Designing a minibinder against an actinomycete carrier domain

How can a small protein cover exposed hydrocarbon and aromatic rings while also satisfying the polar groups among them? That was the problem posed by this site on a carrier domain-containing protein from Actinomycetes, where a mostly helical surface mixed leucines, valines and phenylalanines with glutamates, a serine and an asparagine. The 94-residue minibinder faced it with beta strands.

Target sequence: MADVDMTDVDMADGVVLAEWCDVLDVDAPSADDDFFELGGNSLLAVTLIERIESRLGVEVPLEQFFVDGRLGTLLDSARSAGAR

Starting binder: SKIRKSFEFEKEVDVEKIKNRVKEIAEEVLGKIEVVNLAPGGFFFRHKGKTVVVLRIFKHKGDIVVEILVIDKEKGEEIAKKLEKYMKEYKKLQ

In silico complex, binder last:
């Protein structure tokens, strides 16, 4: 069975997942994981957002990430920012 | 420059007192600050529409954590020093 190439959405997801895992030093992320429950802090949150923005060329709302730090929400934010 | 300070307490803290003092200190250094509370215990301090301080107050492993992140290239060190002095004095008197 042939591998499926990533779409633009899949590339955005790949960047978010890679930076999430790198910043938190984890290797099995789930959409329901919360950045701050997994040991994130405000500095790491800003670092994560800045890296995602840099790699994807999009703006991700920092303050909303402090309100809802779930990976799934961050993925949605990155996808939506790219679609605009 | 981004400067993070964290303070741990065994007892509840006066959230409004800390929030108001953070605002006062940031205003002393930068001028007018707008405060936005978007989540329980989460406060964003804005100067000219940009977030310059984030205050988070939350429970972690039985302690109350007061976390302060200062985001300002020019004056961030001055703000962080004043905030740290206040929080150390607050903790000493608690």
């Amino acid at each position: 069975m042939a591998d499926v190439d990533m779409t633009d959405v899949d590339m955005a997801d790949g960047v978010v997942l890679a930076e999430w895992c790198d910043v938190l030093d984890v290797d099995a992320p789930s959409a329901d994981d919360d950045f701050f429950e997994l040991g994130g802090n405000s500095l790491l949150a800003v670092t994560l957002i800045e890296r995602i923005e840099s790699r994807l060329g999009v703006e991700v709302p920092l303050e909303q990430f402090f309100v809802d730090g779930r990976l799934g929400t961050l993925l949605d934010s990155a996808r939506s920012a790219g679609a605009r | 420059s981004k400067i993070r300070k964290s303070f741990e307490f065994e007892k509840e803290v006066d959230v409004e007192k800390i929030k108001n003092r953070v605002k006062e200190i940031a205003e002393e250094v930068l001028g007018k600050i707008e405060v936005v509370n978007l989540a329980p215990g989460g406060f964003f301090f804005r100067h000219k529409g940009k977030t310059v301080v984030v205050l988070r107050i939350f429970k972690h492993k039985g302690d109350i954590v007061v976390e302060i992140l200062v985001i300002d290239k020019e004056k961030g060190e001055e703000i962080a020093k004043k905030l740290e002095k206040y929080m150390k004095e607050y903790k000493k008197l608690q």

All structures and outcomes here were computed, and no affinity was measured. Each step mutated the binder and was compared with the parent sequence, the best design up to that point.

Step 1. With p.Arg46Lys, predicted binding was essentially unchanged. Lysine kept the salt bridge that arginine had made with target Glu63, suggesting that either positive group could serve. The parent sequence retained arginine.

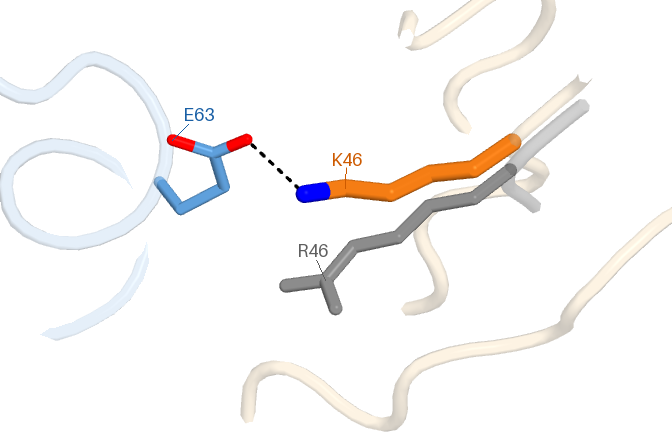
The p.Arg46Lys mutation, with the old side chain in gray, the new one in orange and target Glu63 in blue. In every panel, a dashed line is a polar contact in that particular model; the text follows the consensus of the predictions, so the two can differ.

Step 2. The p.Arg56Tyr variant scored far below the parent sequence. From strand 4, arginine had lain against target Phe36 and Phe66, whose rings could suit its flat, charged tip. The variant could not be placed reliably, leaving tyrosine's contacts unknown.

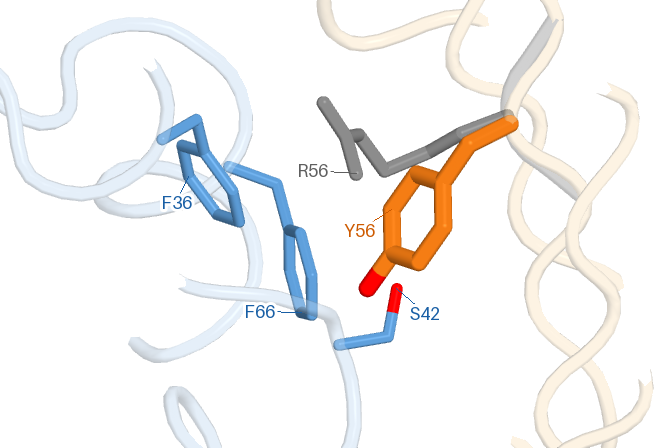
The p.Arg56Tyr variant laid onto the parent's pose, beside target Phe36, Ser42 and Phe66.

Step 3. Predicted affinity increased greatly with p.Arg4Leu, which was carried forward. On strand 1, arginine had touched target Asn41 and Leu43; leucine kept the Leu43 contact, probably offering a better hydrophobic match. Elsewhere, binder Leu38 reached target Phe66 and binder Phe44 reached target Leu62, while binder Thr51 lost its hydrogen bond to target Glu63.

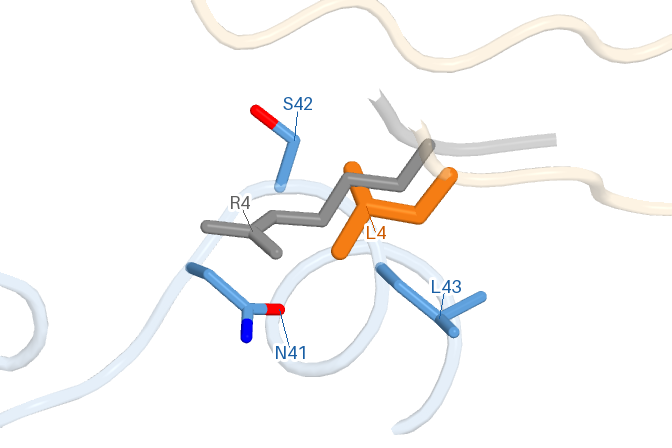
The p.Arg4Leu mutation beside target Asn41, Ser42 and Leu43.

Step 4. After p.Val36Thr, the modelled interaction got weaker. This strand 2 valine had only grazed target Glu63, and threonine made no lasting contact. Binder Leu38 also left target Phe66, so the cost may have been indirect.

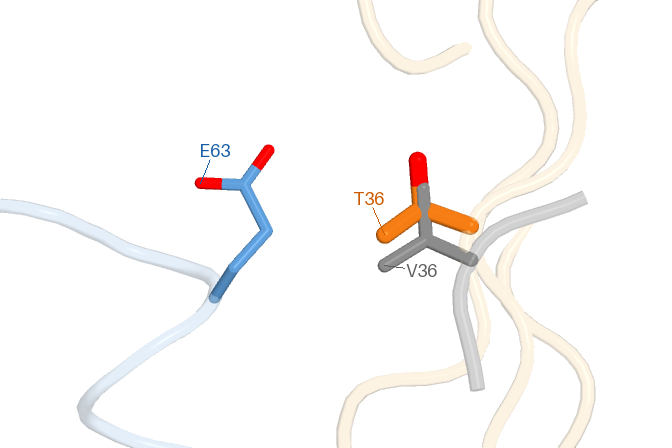
The p.Val36Thr mutation near target Glu63.

Step 5. The pair p.Leu38Lys/p.Leu69Tyr sharply reduced predicted binding and gave no dependable pose. Binder Leu38 had rested on target Glu63 and Phe66, and binder Leu69, in strand 5, on target Ser42, Leu43 and Val46. Added charge at one site or bulk at the other could have been responsible.

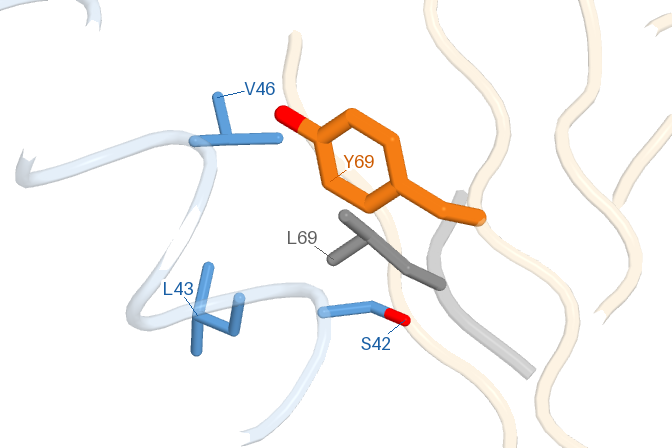
The p.Leu69Tyr mutation with target Ser42, Leu43 and Val46.

Step 6. The p.Thr51Leu variant scored above the parent sequence and replaced it. Threonine, on strand 4, no longer had a steady partner, whereas leucine brushed target Leu62; binder Val54 also met target Ser42. Extra hydrophobic coverage may have helped, although so light a touch was an incomplete explanation.

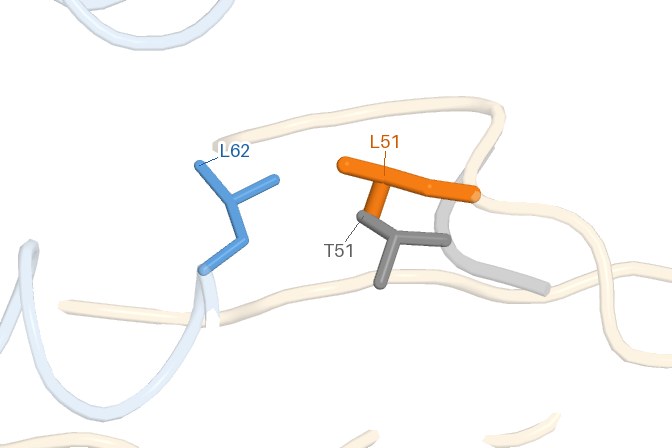
The p.Thr51Leu mutation near target Leu62.

Step 7. Combining p.Lys2Pro/p.Val54Ile left predicted affinity about level, and the pair was not kept. Proline on strand 1 preserved lysine's contact with target Leu43 but lost target Val46 and the salt bridge to target Glu50. Isoleucine stayed on target Phe66 without touching target Ser42. Both mutations may have been neutral, or their effects may have cancelled.

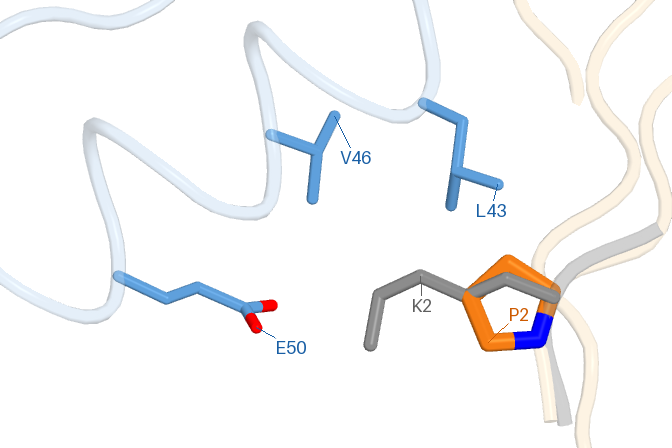
The p.Lys2Pro mutation with target Leu43, Val46 and Glu50.

Step 8. With p.Arg46Tyr/p.Leu51Lys, the modelled interaction got much weaker. Tyrosine on strand 3 replaced the salt bridge to target Glu63 with a hydrogen bond, while lysine lay against target Leu62 more fully than leucine had. Losing the ion pair and bringing charge near a hydrophobic side chain were both plausible costs.

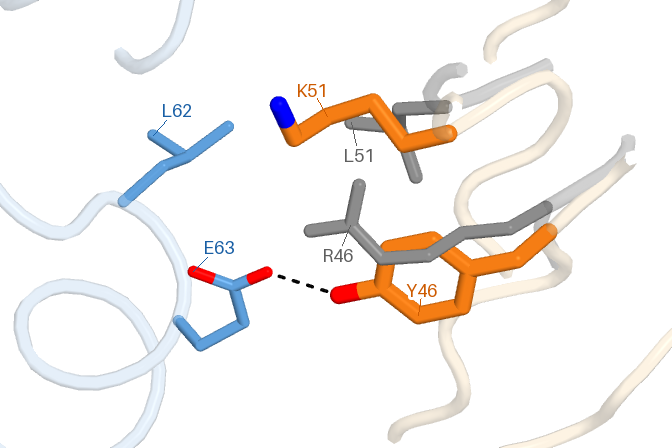
The p.Arg46Tyr/p.Leu51Lys mutations beside target Leu62 and Glu63.

Step 9. Predicted affinity decreased steeply with p.Phe44Ser/p.Glu67Tyr. Binder Phe44, on strand 3, had covered target Leu62, Glu63 and Phe66, while binder Glu67, on strand 5, had hydrogen-bonded to the backbone and side chain of target Ser42. No trustworthy pose emerged, and the two losses could not be separated.

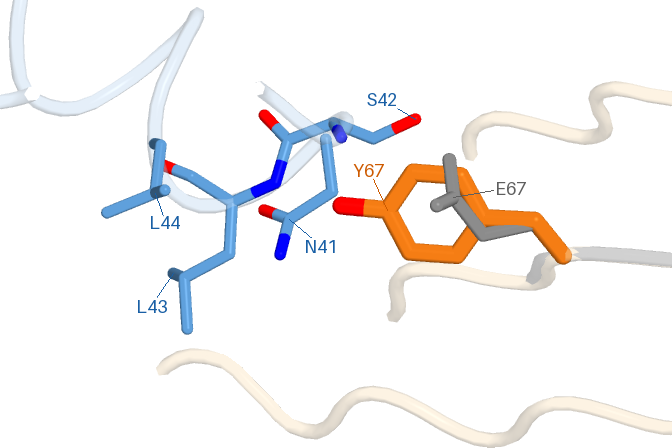
The p.Glu67Tyr mutation laid onto the parent's pose, with target Asn41, Ser42, Leu43 and Leu44.

Step 10. The p.Arg56Trp mutation greatly reduced predicted binding. Tryptophan still met target Phe66 but lost target Phe36 and the hydrogen bond that arginine made to target Ser42 in this parent. Binder Leu38 and Val54 also lost contacts. The rigid ring apparently could not reproduce arginine's combination of reach and hydrogen bonding.

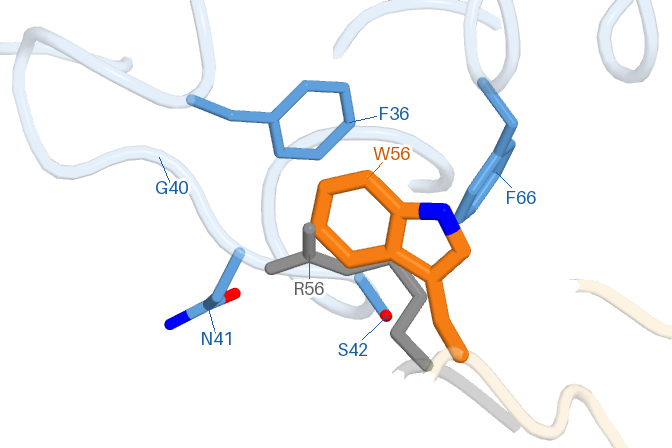
The p.Arg56Trp mutation with target residues including Phe36, Ser42 and Phe66.

Step 11. The p.Lys2Arg/p.Ile71Val variant scored below the parent sequence. Arginine preserved lysine's contacts, including the salt bridge to target Glu50, while the shorter valine on strand 5 lost a faint touch on target Val46. These small differences did not clearly explain the result.

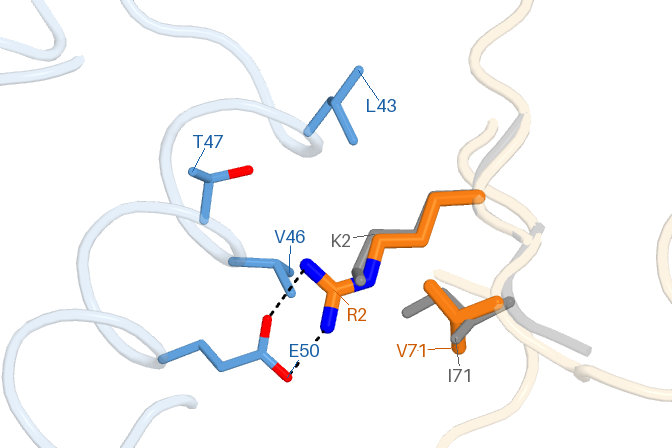
The p.Lys2Arg/p.Ile71Val mutations near target Leu43, Val46, Thr47 and Glu50.

Step 12. Predicted binding held steady with p.Leu4Ile, and leucine stayed. In this background, either isomer lay against target Asn41 and Leu43, suggesting that hydrophobic character mattered more than where the side chain branched.

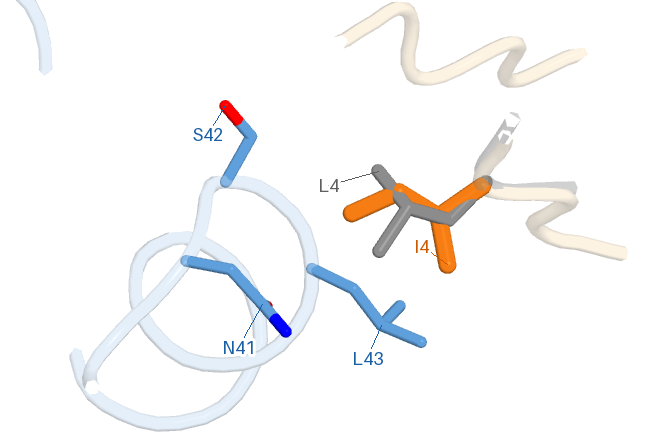
The p.Leu4Ile mutation beside target Asn41, Ser42 and Leu43.

Step 13. After p.Glu67His, the modelled interaction got far weaker, with no reliable placement of the binder. Glutamate had touched target Asn41 and hydrogen-bonded to target Ser42. A carboxylate can accept bonds from a backbone amide and a hydroxyl together, an arrangement histidine probably could not match.

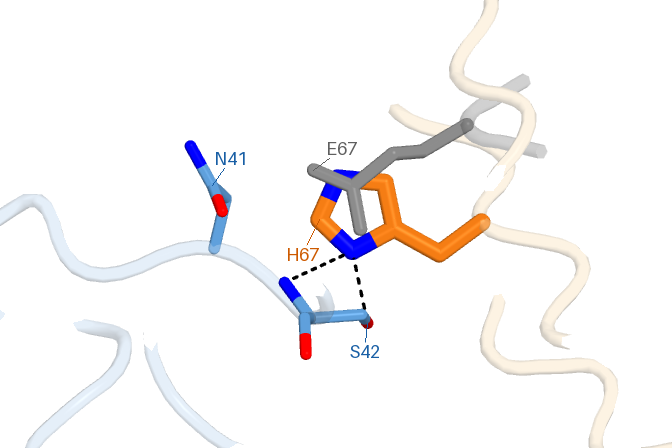
The p.Glu67His mutation beside target Asn41 and Ser42.

Step 14. The p.Lys2Tyr/p.Leu69Tyr variant scored far below the parent sequence, and its pose was uncertain. Both original residues had touched target Leu43 and Val46, with lysine also pairing with target Glu50. Together with step 5, this cast suspicion on a bulky ring at binder position 69, although that mutation was never tested alone.

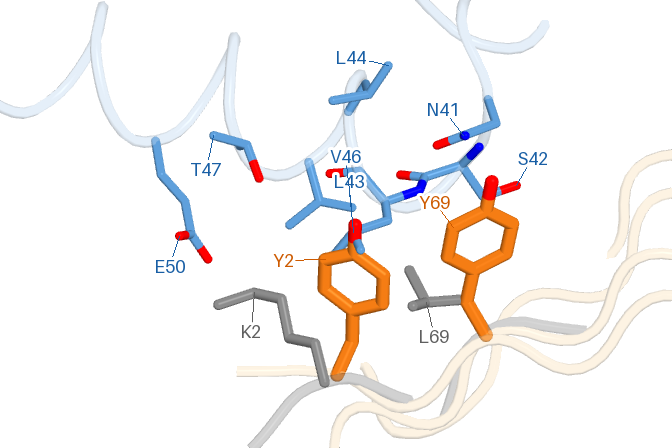
The p.Lys2Tyr/p.Leu69Tyr variant laid onto the parent's pose, with target residues including Ser42, Leu43, Val46 and Glu50.

Step 15. Predicted affinity decreased greatly with p.Leu4Arg, the reverse of step 3. Arginine reached target Asn41 and Leu43 as leucine had, though packing shifted around binder Val54 and Glu67. Contact alone was evidently insufficient: partly burying a charge against target Leu43 probably carried a penalty.

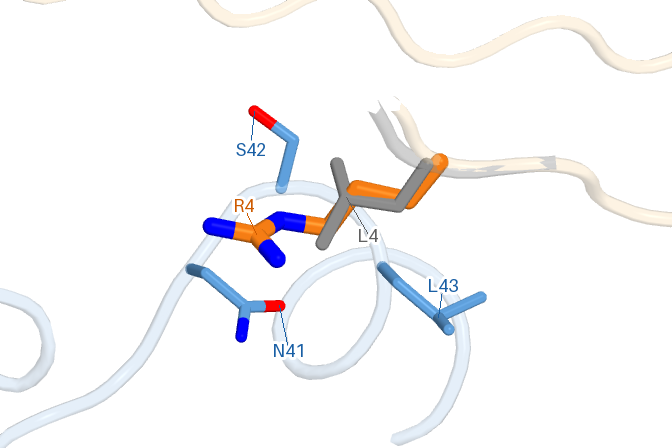
The p.Leu4Arg mutation with target Asn41, Ser42 and Leu43.

Step 16. With p.Val54Leu/p.Arg56Trp, predicted binding was much reduced. Both new side chains met target Phe66 but lost target Ser42, and tryptophan again missed target Phe36. Since tryptophan alone had been very costly in step 10, little could be concluded about the leucine.

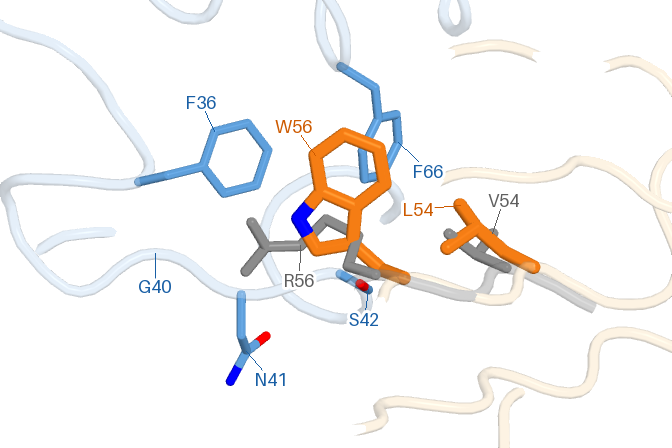
The p.Val54Leu/p.Arg56Trp mutations with target residues including Phe36, Ser42 and Phe66.

Step 17. The p.Phe43Tyr variant scored about level with the parent sequence and was not adopted. Neither ring at this strand 3 position consistently touched the target, which probably explained why the added hydroxyl mattered so little.

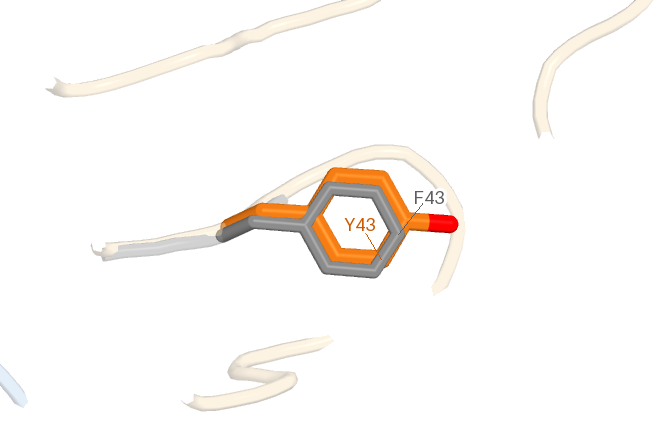
The p.Phe43Tyr mutation, with no target residue close enough to be drawn.

Step 18. With p.Gly42Leu/p.Val54Ile, the modelled interaction got stronger, and both mutations were kept. Leucine reached from strand 3 to target Phe66, where glycine had offered no steady contact. Isoleucine kept target Phe66 but lost target Ser42, and binder Leu38 left the Phe66 ring. The new leucine packing was a plausible cause, but neither mutation was tested alone.

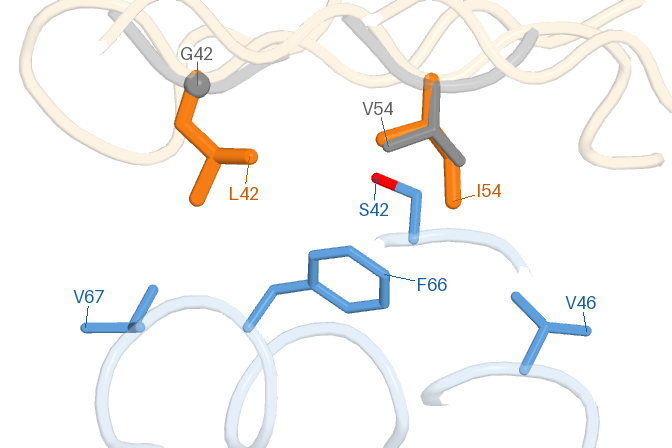
The p.Gly42Leu/p.Val54Ile mutations near target Ser42, Val46, Phe66 and Val67.

Step 19. Predicted affinity decreased sharply with p.Phe44Arg/p.Arg56Phe. Binder Arg44 formed a salt bridge with target Glu63 but gave up packing on target Leu62 and Phe66. Binder Phe56 kept target Phe36 and Phe66 but lost the hydrogen bond to target Ser42. The new ion pair, and an added contact between binder His60 and target Glu37, apparently could not compensate.

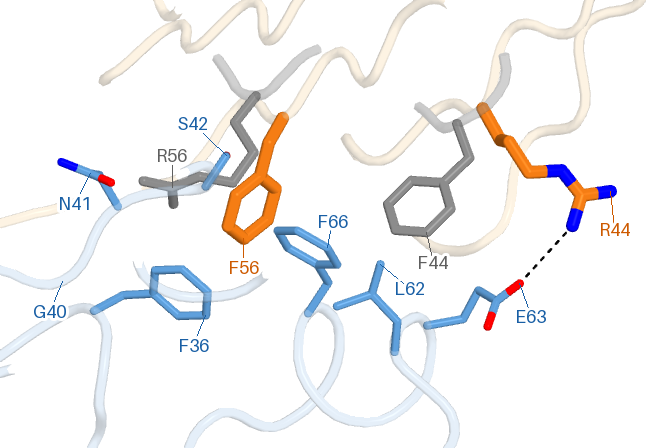
The p.Phe44Arg/p.Arg56Phe mutations with target residues including Phe36, Ser42, Leu62, Glu63 and Phe66.

The best design overall came from step 18 and carried p.Arg4Leu/p.Gly42Leu/p.Thr51Leu/p.Val54Ile. It scored far above the start, with a confidently predicted interface.

Final binder: SKILKSFEFEKEVDVEKIKNRVKEIAEEVLGKIEVVNLAPGLFFFRHKGKLVVILRIFKHKGDIVVEILVIDKEKGEEIAKKLEKYMKEYKKLQ

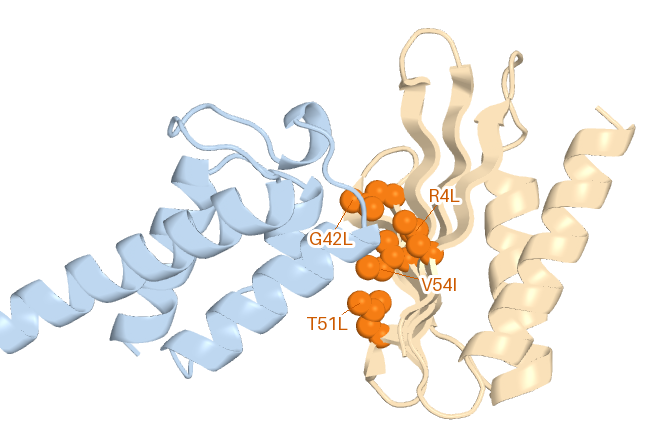
The final complex, with the target in pale blue, the binder in pale orange and side chains that differ from the start as orange spheres.

The predictions favored hydrophobic cover for the target's nonpolar patches. Around target Leu43 and Val46, that meant leucine or isoleucine at binder position 4, alongside Leu69. Around target Leu62 and Phe66, it meant binder Phe44, Leu42 together with Ile54, and Leu51 at the edge.

They also favored specific polar partners: binder Glu67 for target Ser42, binder Arg56 for that serine and the neighboring phenylalanines, and arginine or lysine at binder position 46 for target Glu63. The salt bridge from binder Lys2 appeared less essential. The clearest things to avoid in the binder were arginine at position 4, aromatic rings at 56 and histidine at 67, with a smaller penalty for threonine at 36. Tyrosine at 69 and replacement of Phe44 also looked unfavorable, though only on the evidence of paired mutations.